Client: What stands out at this site on the target, a response regulator from Alphaproteobacteria?

Consultant: A phenylalanine at the end of a helix, its ring lying in a largely nonpolar patch bordered by acidic residues. Structures and outcomes here are all computed, so any verdict on binding is a prediction drawn from a modelled interface.

Client: The target sequence is: MNEQIASCTIAVMRDTKITSRPLIIACVDDDALVREAIEGLLRAFDYGVLTFASAEAFLESGKLAAVDCIITDIRLGGKSGLQLQKELISTGHSIPTIVITAVAGNGYRAQAMRAGAIEVLSKPISSERLLEVVETALRGRGP

The starting design, a 74-residue minibinder, is: MVELARRVLRPLPRPVFYLAFSSLIMAIINGLGDDDDAAERLFRRNVRRARSLSPRAVRRGLRAIRRVRRLASQ

Computed backbone of the complex, before any changes:
Amino acid sequence: MNEQIASCTIAVMRDTKITSRPLIIACVDDDALVREAIEGLLRAFDYGVLTFASAEAFLESGKLAAVDCIITDIRLGGKSGLQLQKELISTGHSIPTIVITAVAGNGYRAQAMRAGAIEVLSKPISSERLLEVVETALRGRGP
Amino acid sequence: MVELARRVLRPLPRPVFYLAFSSLIMAIINGLGDDDDAAERLFRRNVRRARSLSPRAVRRGLRAIRRVRRLASQ
Repeated sequence: MNEQIASCTIAVMRDTKITSRPLIIACVDDDALVREAIEGLLRAFDYGVLTFASAEAFLESGKLAAVDCIITDIRLGGKSGLQLQKELISTGHSIPTIVITAVAGNGYRAQAMRAGAIEVLSKPISSERLLEVVETALRGRGP
Repeated sequence: MVELARRVLRPLPRPVFYLAFSSLIMAIINGLGDDDDAAERLFRRNVRRARSLSPRAVRRGLRAIRRVRRLASQ
């Protein structure tokens, strides 16, 4: 896809991405410090960020169509991050989802990946890894 | 700690503010609160990735991170 025609197409897509609104990432985590840290990091790299303390708050927000990527913890006070992901799929939303988990068990990663997560990150959270996965998630949505 | 960090970091340019703020809080949530250098190491890594920050802006961010940690330990 690096032919001469692809080069022109890529330039137009990049210009559209540059001139369009910033990509918006939703962060769902019941820990306020986690929300603050992730929001700050992503805003430093020019992403828009919406934060939610629960899956329910996100689902009821009216913001699903505006969000380009979701970062969610598995363990939340109400609906889990896995249940959130299943509900998004069942209602026809195809939003790239990154799961963060404190639990080291291999079962949680497998469950998240089966539920459609594009990646599972364990705590402690690597800023570099989180940014890499977000970039990959948003590239999959073009441009 | 969040309110203290916001207050001390407020004079920084927005990109430096966000990087310094996230580095401080990220060190804490990652269990590195007792590591005096963790936030600074995180900040330096993120600065290298972020581009377009002047050496002066980076120094201001580092000094502010150190000030937050000193004040938080009082």

How do they meet?

Consultant: The binder's second helix lies along the target's helix from Leu33 to that phenylalanine, Phe45, and reaches the target loop at Pro124 and Ile125. Its third helix also covers Phe45, while its first supplies a salt bridge to the target's Glu36.

Client: The first round changes the binder's tyrosine 18 to aspartate and alanine 50 to arginine. What happens?

Consultant: The predicted effect is positive. On the second helix, Asp18 retains the target's Ala44 but gives up Gly40 and Arg43. On the third, Arg50 keeps alanine's contact with the target's Phe45, adding a hydrogen bond to the Ala44 backbone and a salt bridge with Asp46. Those additions are the likelier cause, though neither substitution is isolated. This becomes the parent sequence, the design subsequent substitutions build on.

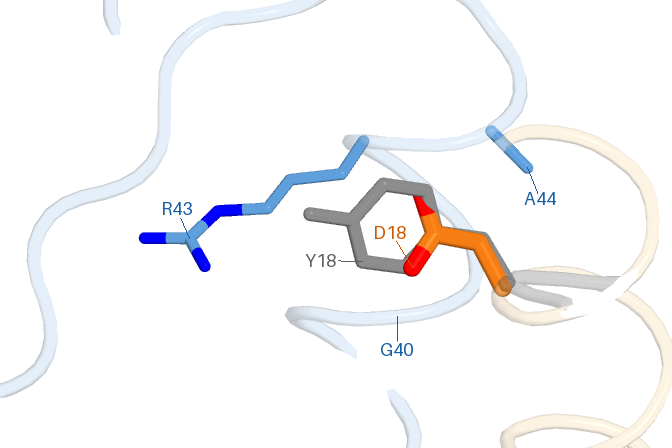
Tyrosine 18 to aspartate beside the target's Gly40, Arg43 and Ala44, with the old side chain gray, the new one orange and target residues blue. These views use one predicted model apiece and draw its polar contacts as dashes; a bond that most other predictions lack is treated as absent in the text.

Client: What about asparagine 30 to phenylalanine with arginine 49 to leucine?

Consultant: The modelled interaction gets much weaker. Phe30, on the second helix, still meets the target's Pro124 and Ile125, but cannot make asparagine's hydrogen bond to the Ile125 backbone. Leu49, on the third, stays against the target's Phe45 and reaches Glu128, losing Leu131 and the Glu135 salt bridge. Either polar loss could matter.

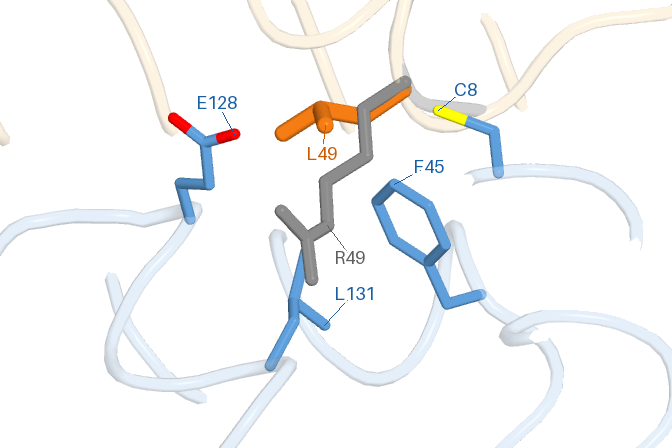
Arginine 49 to leucine near the target's Cys8, Phe45, Glu128 and Leu131, with the old binder overlaid on the new pose.

Client: And methionine 26 to leucine with asparagine 30 to tyrosine?

Consultant: The predicted effect is strongly negative. Midway along the second helix, Leu26 keeps the target's Ala37 but falls short of Ile125. Tyr30 adds the target's Lys123 yet loses the backbone hydrogen bond. Both changes may loosen the hold on that loop.

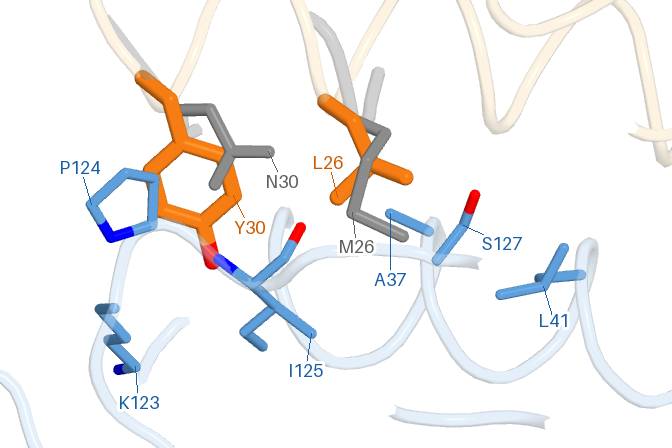
Asparagine 30 to tyrosine and methionine 26 to leucine among the target's Ala37, Leu41, Lys123, Pro124, Ile125 and Ser127.

Client: Suppose we change aspartate 18 to tyrosine and arginine 45 to tyrosine.

Consultant: The modelled interaction is essentially unchanged. Tyr18 recovers the target's Gly40 and Arg43, and the binder's Tyr45, on the third helix, leans on the target's Glu128, which arginine only grazed. The extra contact brings no evident benefit, so the parent sequence stays.

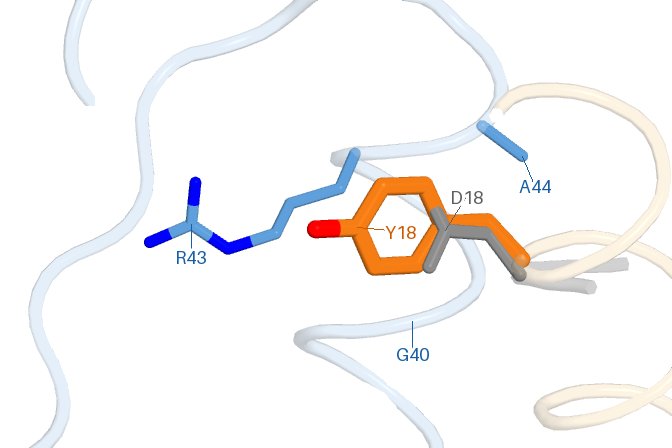
Aspartate 18 to tyrosine beside the target's Gly40, Arg43 and Ala44.

Client: How about serine 22 to aspartate and asparagine 46 to serine?

Consultant: The modelled interaction gets weaker, and the binder shifts pose. Ser22, on the second helix, sits against the target's Ala37, Gly40 and Leu41; Asp22 instead hydrogen-bonds to Ser127. On the third helix, Ser46 loses asparagine's contact with the target's Phe45. A charge is plausibly unwelcome in the close, nonpolar space around position 22.

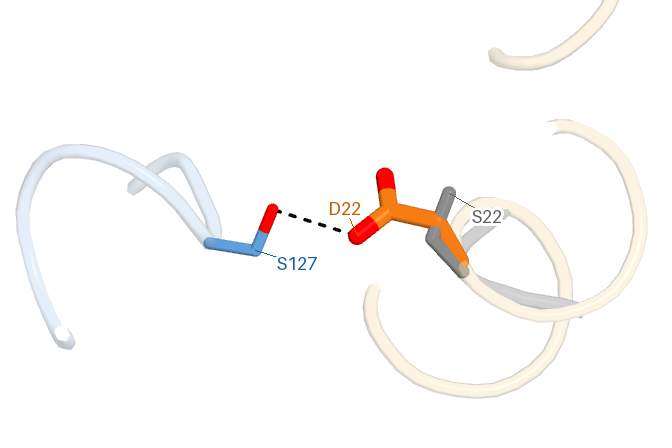
Serine 22 to aspartate near the target's Ser127, with the old binder overlaid on the new pose.

Client: What follows from isoleucine 25 to alanine and isoleucine 29 to valine?

Consultant: The predicted effect is neutral. Both smaller side chains on the second helix keep their target partners, Leu33 and Ala37 for Ala25, Leu33 and Val34 for Val29. The binder's Ser22 gains hydrogen bonds to the target backbone at Ala37 and Leu41, perhaps offsetting the lost bulk. The parent sequence is retained.

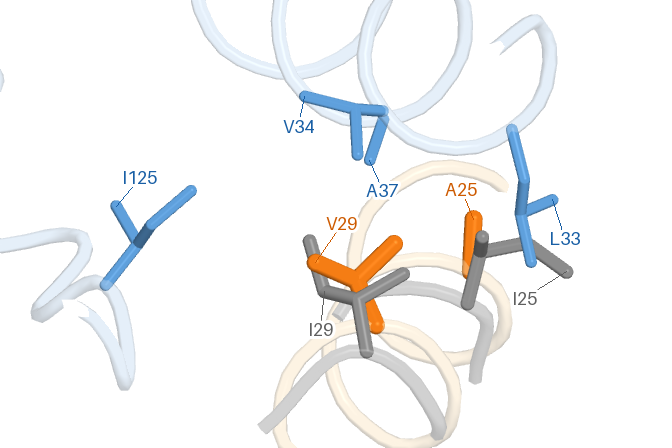
Isoleucine 29 to valine and isoleucine 25 to alanine near the target's Leu33, Val34, Ala37 and Ile125.

Client: And arginine 6 to leucine with methionine 26 to glutamate?

Consultant: A much weaker modelled interaction results, in a different pose. Leu6, on the first helix, forfeits the salt bridge to the target's Glu36. Glu26 leaves the target's Ala37 and Ile125 for Ser126. Burying a carboxylate between nonpolar side chains would be costly, though the lost bridge may contribute too.

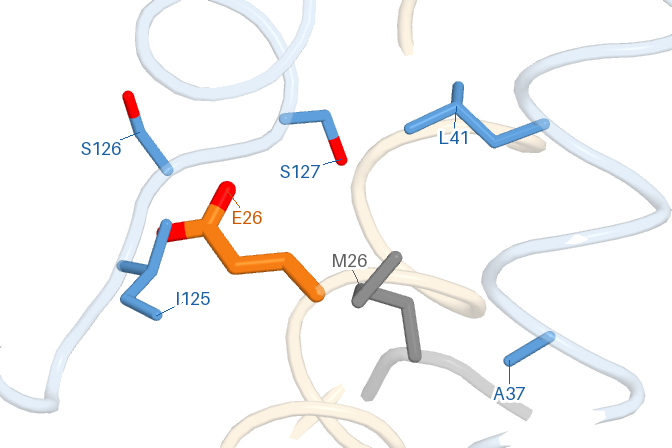
Methionine 26 to glutamate near the target's Ala37, Leu41, Ile125, Ser126 and Ser127.

Client: What does aspartate 18 to glutamate do alongside asparagine 30 to tryptophan?

Consultant: The predicted effect is sharply negative. Glu18 extends to the target's Gly40 and Arg43, and Trp30 spreads to Val34 and Lys123. However, the hydrogen bond to the target's Ile125 disappears, as does the binder's Met26 contact with that residue. A bigger ring seems a poor replacement for asparagine's fit.

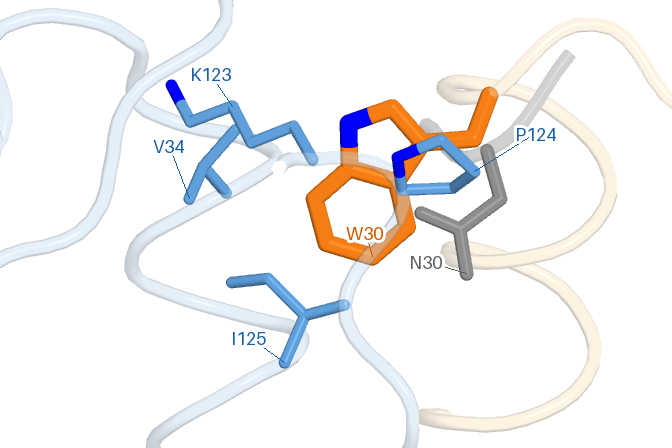
Asparagine 30 to tryptophan beside the target's Val34, Lys123, Pro124 and Ile125.

Client: Take leucine 19 to methionine with asparagine 30 to aspartate.

Consultant: The modelled interaction gets far weaker. Met19, on the second helix, meets the target's Ala44 and Phe45 as leucine does. Asp30 keeps Pro124 and the hydrogen bond to the target's Ile125 backbone, but no longer nestles against that residue. Such small contact changes explain little. The new charge may be costly, and the bond alone appears insufficient.

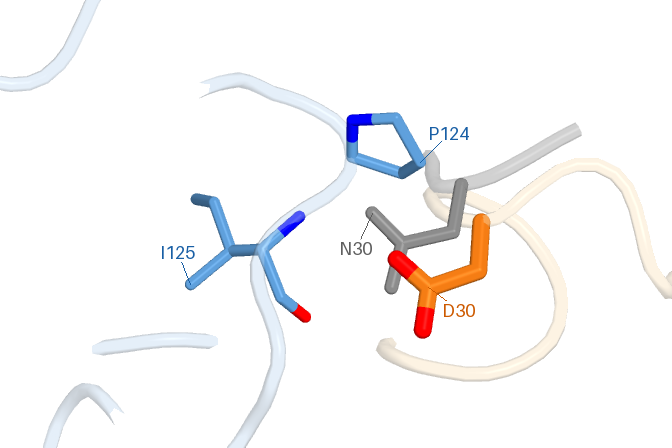
Asparagine 30 to aspartate beside the target's Pro124 and Ile125.

Client: What about phenylalanine 21 to leucine and serine 22 to glycine?

Consultant: Here the predicted effect is strongly negative. Leu21, on the second helix, loses phenylalanine's contact with the target's Glu36, and Gly22 only brushes Ala37, Gly40 and Leu41. Glycine may leave a gap, and it also tends to destabilize helices.

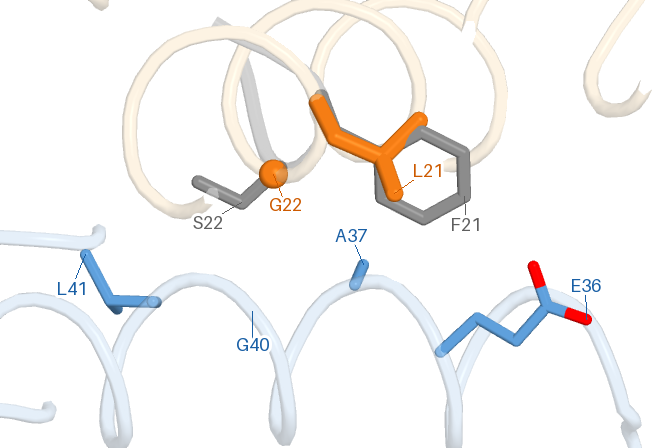
Serine 22 to glycine and phenylalanine 21 to leucine near the target's Glu36, Ala37, Gly40 and Leu41.

Client: And arginine 6 to aspartate with leucine 19 to arginine?

Consultant: The modelled interaction gets much weaker, and no placement of the binder is trustworthy, so new contacts cannot be read. Presumably Asp6 repels the target's Glu36, formerly a salt-bridge partner, while Arg19 brings charge to leucine's nonpolar seat by Ala44 and Phe45.

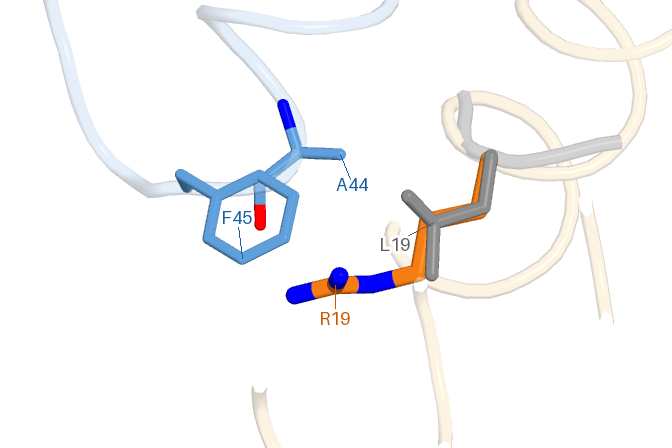
Leucine 19 to arginine near the target's Ala44 and Phe45, with the variant overlaid on the earlier design's pose.

Client: How do arginine 49 to glutamine and arginine 50 to tyrosine fare?

Consultant: Their predicted effect is heavily negative. Both still touch the target's Phe45, but Gln49 trades Leu131 and the Glu135 salt bridge for contact with Glu128. Tyr50 loses the target's Asp46 and the Ala44 backbone bond. Removing both positive charges probably suits this acidic border poorly.

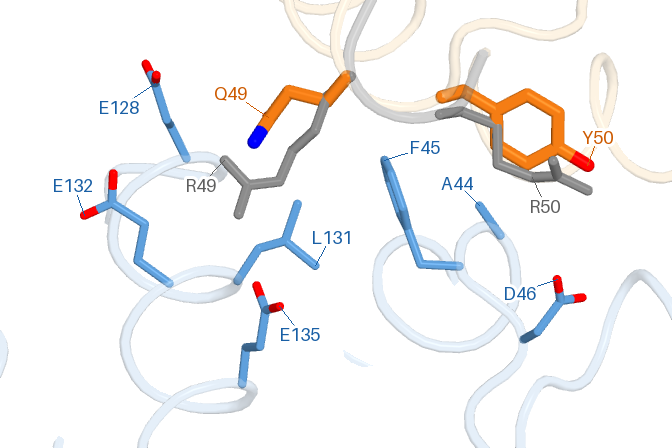
Arginine 49 to glutamine and arginine 50 to tyrosine near the target's Ala44, Phe45, Asp46, Glu128, Leu131, Glu132 and Glu135.

Client: Consider aspartate 18 to threonine with isoleucine 25 to valine.

Consultant: The modelled interaction gets far weaker. Thr18 lets go of the target's Ala44, while Val25 keeps Ala37 and swaps Leu33 for Leu41. Since alanine is tolerated at position 25, lost bulk is an unconvincing explanation. Threonine and valine are both mediocre helix formers, but the cause remains uncertain.

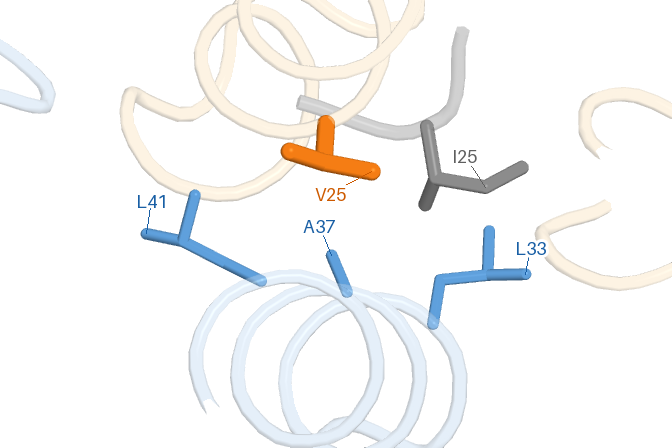
Isoleucine 25 to valine near the target's Leu33, Ala37 and Leu41.

Client: What about phenylalanine 21 to methionine with arginine 49 to valine?

Consultant: The predicted effect is about nil, and the parent sequence stands. Met21 merely skims the target's Glu36, and Val49 keeps only Phe45. The Glu135 salt bridge thus looks dispensable, which points toward positions 30 and 50 in the earlier rounds that replace the binder's Arg49.

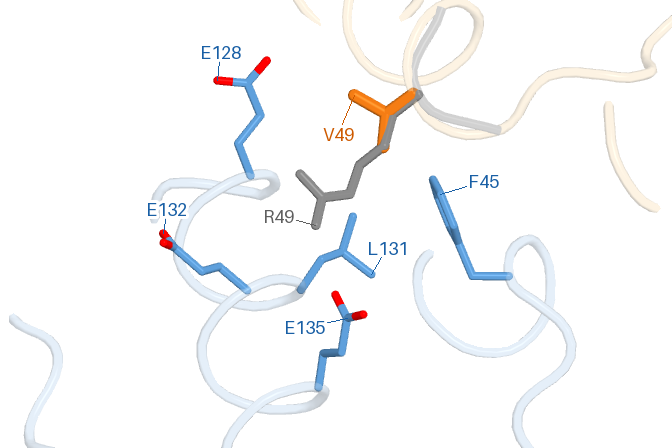
Arginine 49 to valine near the target's Phe45, Glu128, Leu131, Glu132 and Glu135.

Client: And aspartate 18 to tyrosine with asparagine 46 to leucine?

Consultant: The modelled interaction gets stronger. Tyr18 again covers the target's Gly40, Arg43 and Ala44. Leu46 contacts the target's Leu41 as well as Phe45, and the binder's Met26 also gains Leu41. Replacing an amide with a hydrocarbon plausibly completes a hydrophobic cluster. Tyr18 brings no gain in its earlier pairing, so leucine is the likelier contributor, although it is never tested alone. Both enter the new parent sequence.

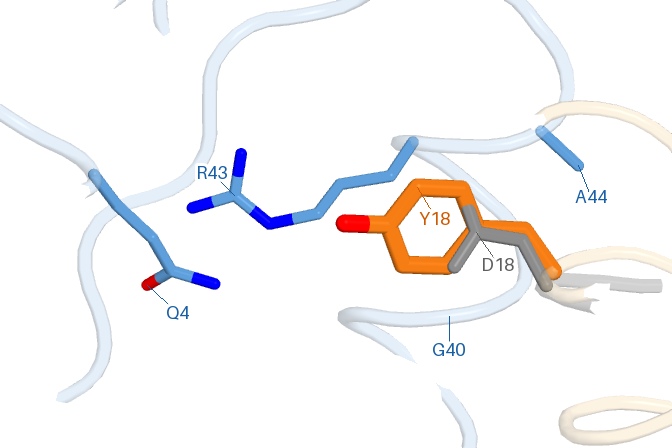
Aspartate 18 to tyrosine near the target's Gln4, Gly40, Arg43 and Ala44.

Client: What comes of proline 15 to serine and arginine 49 to isoleucine?

Consultant: The modelled interaction holds roughly level, and neither is kept. Early in the second helix, Ser15 grazes the target's Ala44 just as proline does. Ile49 touches the target's Phe45 and Glu128, giving up Leu131 and Glu135. That salt bridge again seems optional.

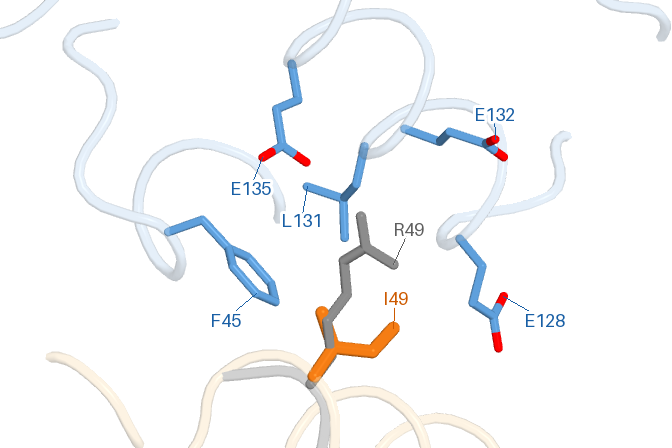
Arginine 49 to isoleucine near the target's Phe45, Glu128, Leu131, Glu132 and Glu135.

Client: How about valine 2 to isoleucine and serine 22 to tyrosine?

Consultant: The predicted effect is strongly negative. Ile2, on the first helix, firms up a faint contact with the target's Leu33. Tyr22 leaves the target's Gly40, reaches Ala37 and hydrogen-bonds to Ser127. Meanwhile the binder's Met26 loses Ala37 and Leu41, and its Asn30 loses the backbone bond. The ring probably wedges the helices apart.

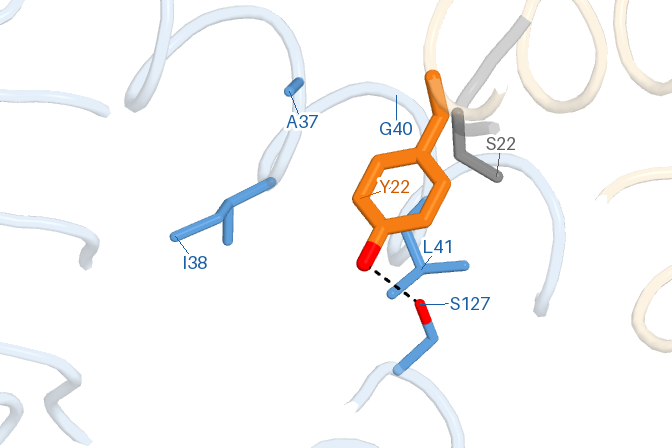
Serine 22 to tyrosine among the target's Ala37, Ile38, Gly40, Leu41 and Ser127.

Client: And tyrosine 18 to leucine with serine 22 to tryptophan?

Consultant: Again the modelled interaction gets much weaker. Leu18 preserves tyrosine's partners. Trp22 leaves the target's Gly40 and crowds against Ala37, Ile38, Leu41 and Ser127. The binder's Met26 once more loses Ala37 and Leu41, and its Asn30 fits Ile125 less closely. Bulk here seems to displace neighbouring contacts.

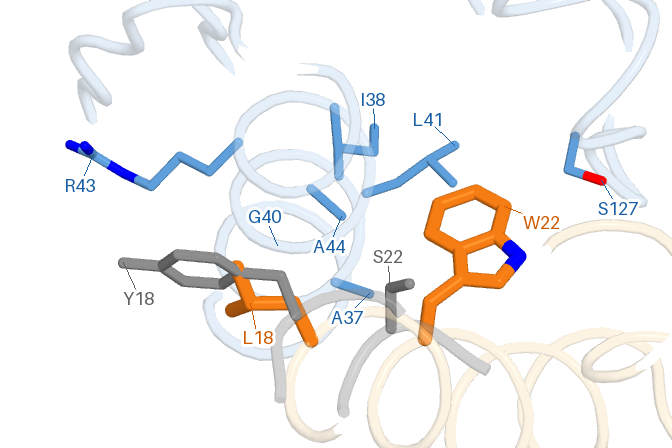
Serine 22 to tryptophan and tyrosine 18 to leucine near the target's Ala37, Ile38, Gly40, Leu41, Arg43, Ala44 and Ser127.

Client: What about leucine 42 to methionine with arginine 50 to alanine?

Consultant: The predicted effect is negative. Position 42, on the third helix, hardly meets the target with either side chain. Ala50 keeps the target's Phe45 but loses the Asp46 salt bridge and Ala44 backbone bond, and the binder's Met26 slips off Leu41. This supports, without proving, a real contribution from arginine.

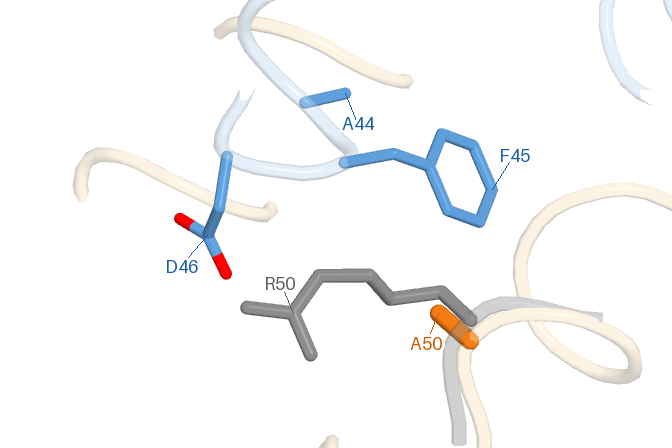
Arginine 50 to alanine beside the target's Ala44, Phe45 and Asp46.

Client: Which design comes out best overall?

Consultant: The parent sequence from round fifteen: MVELARRVLRPLPRPVFYLAFSSLIMAIINGLGDDDDAAERLFRRLVRRRRSLSPRAVRRGLRAIRRVRRLASQ

With Tyr18 restored, it differs from the start only by asparagine 46 to leucine and alanine 50 to arginine. Its modelled interaction is stronger than the start's, and the interface is predicted with confidence.

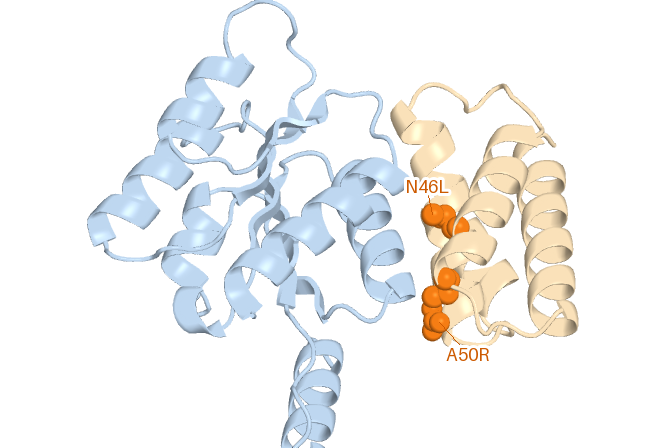
The whole final complex, target pale blue and binder pale orange, with side chains that differ from the start as orange spheres.

Client: So what does this target want from a binder?

Consultant: The predictions favor nonpolar side chains around the target's Leu41 and Phe45, supplied by the binder's Leu19, Met26 and Leu46. They favor arginine at binder position 50, reaching the target's Asp46 and Ala44 backbone, a small serine at 22, and a neutral asparagine at 30 that hydrogen-bonds to the target's Ile125. The binder's Arg6 is worth retaining opposite the target's Glu36.

There is more latitude elsewhere in the binder: position 18 takes tyrosine or aspartate, 49 accepts valine or isoleucine, and 25 and 29 can shrink together to alanine and valine. Because substitutions come in pairs, each preference is an inference. The predictions argue against aromatic rings or aspartate at 22 and 30, glycine at 22, and charges at 19 or 26.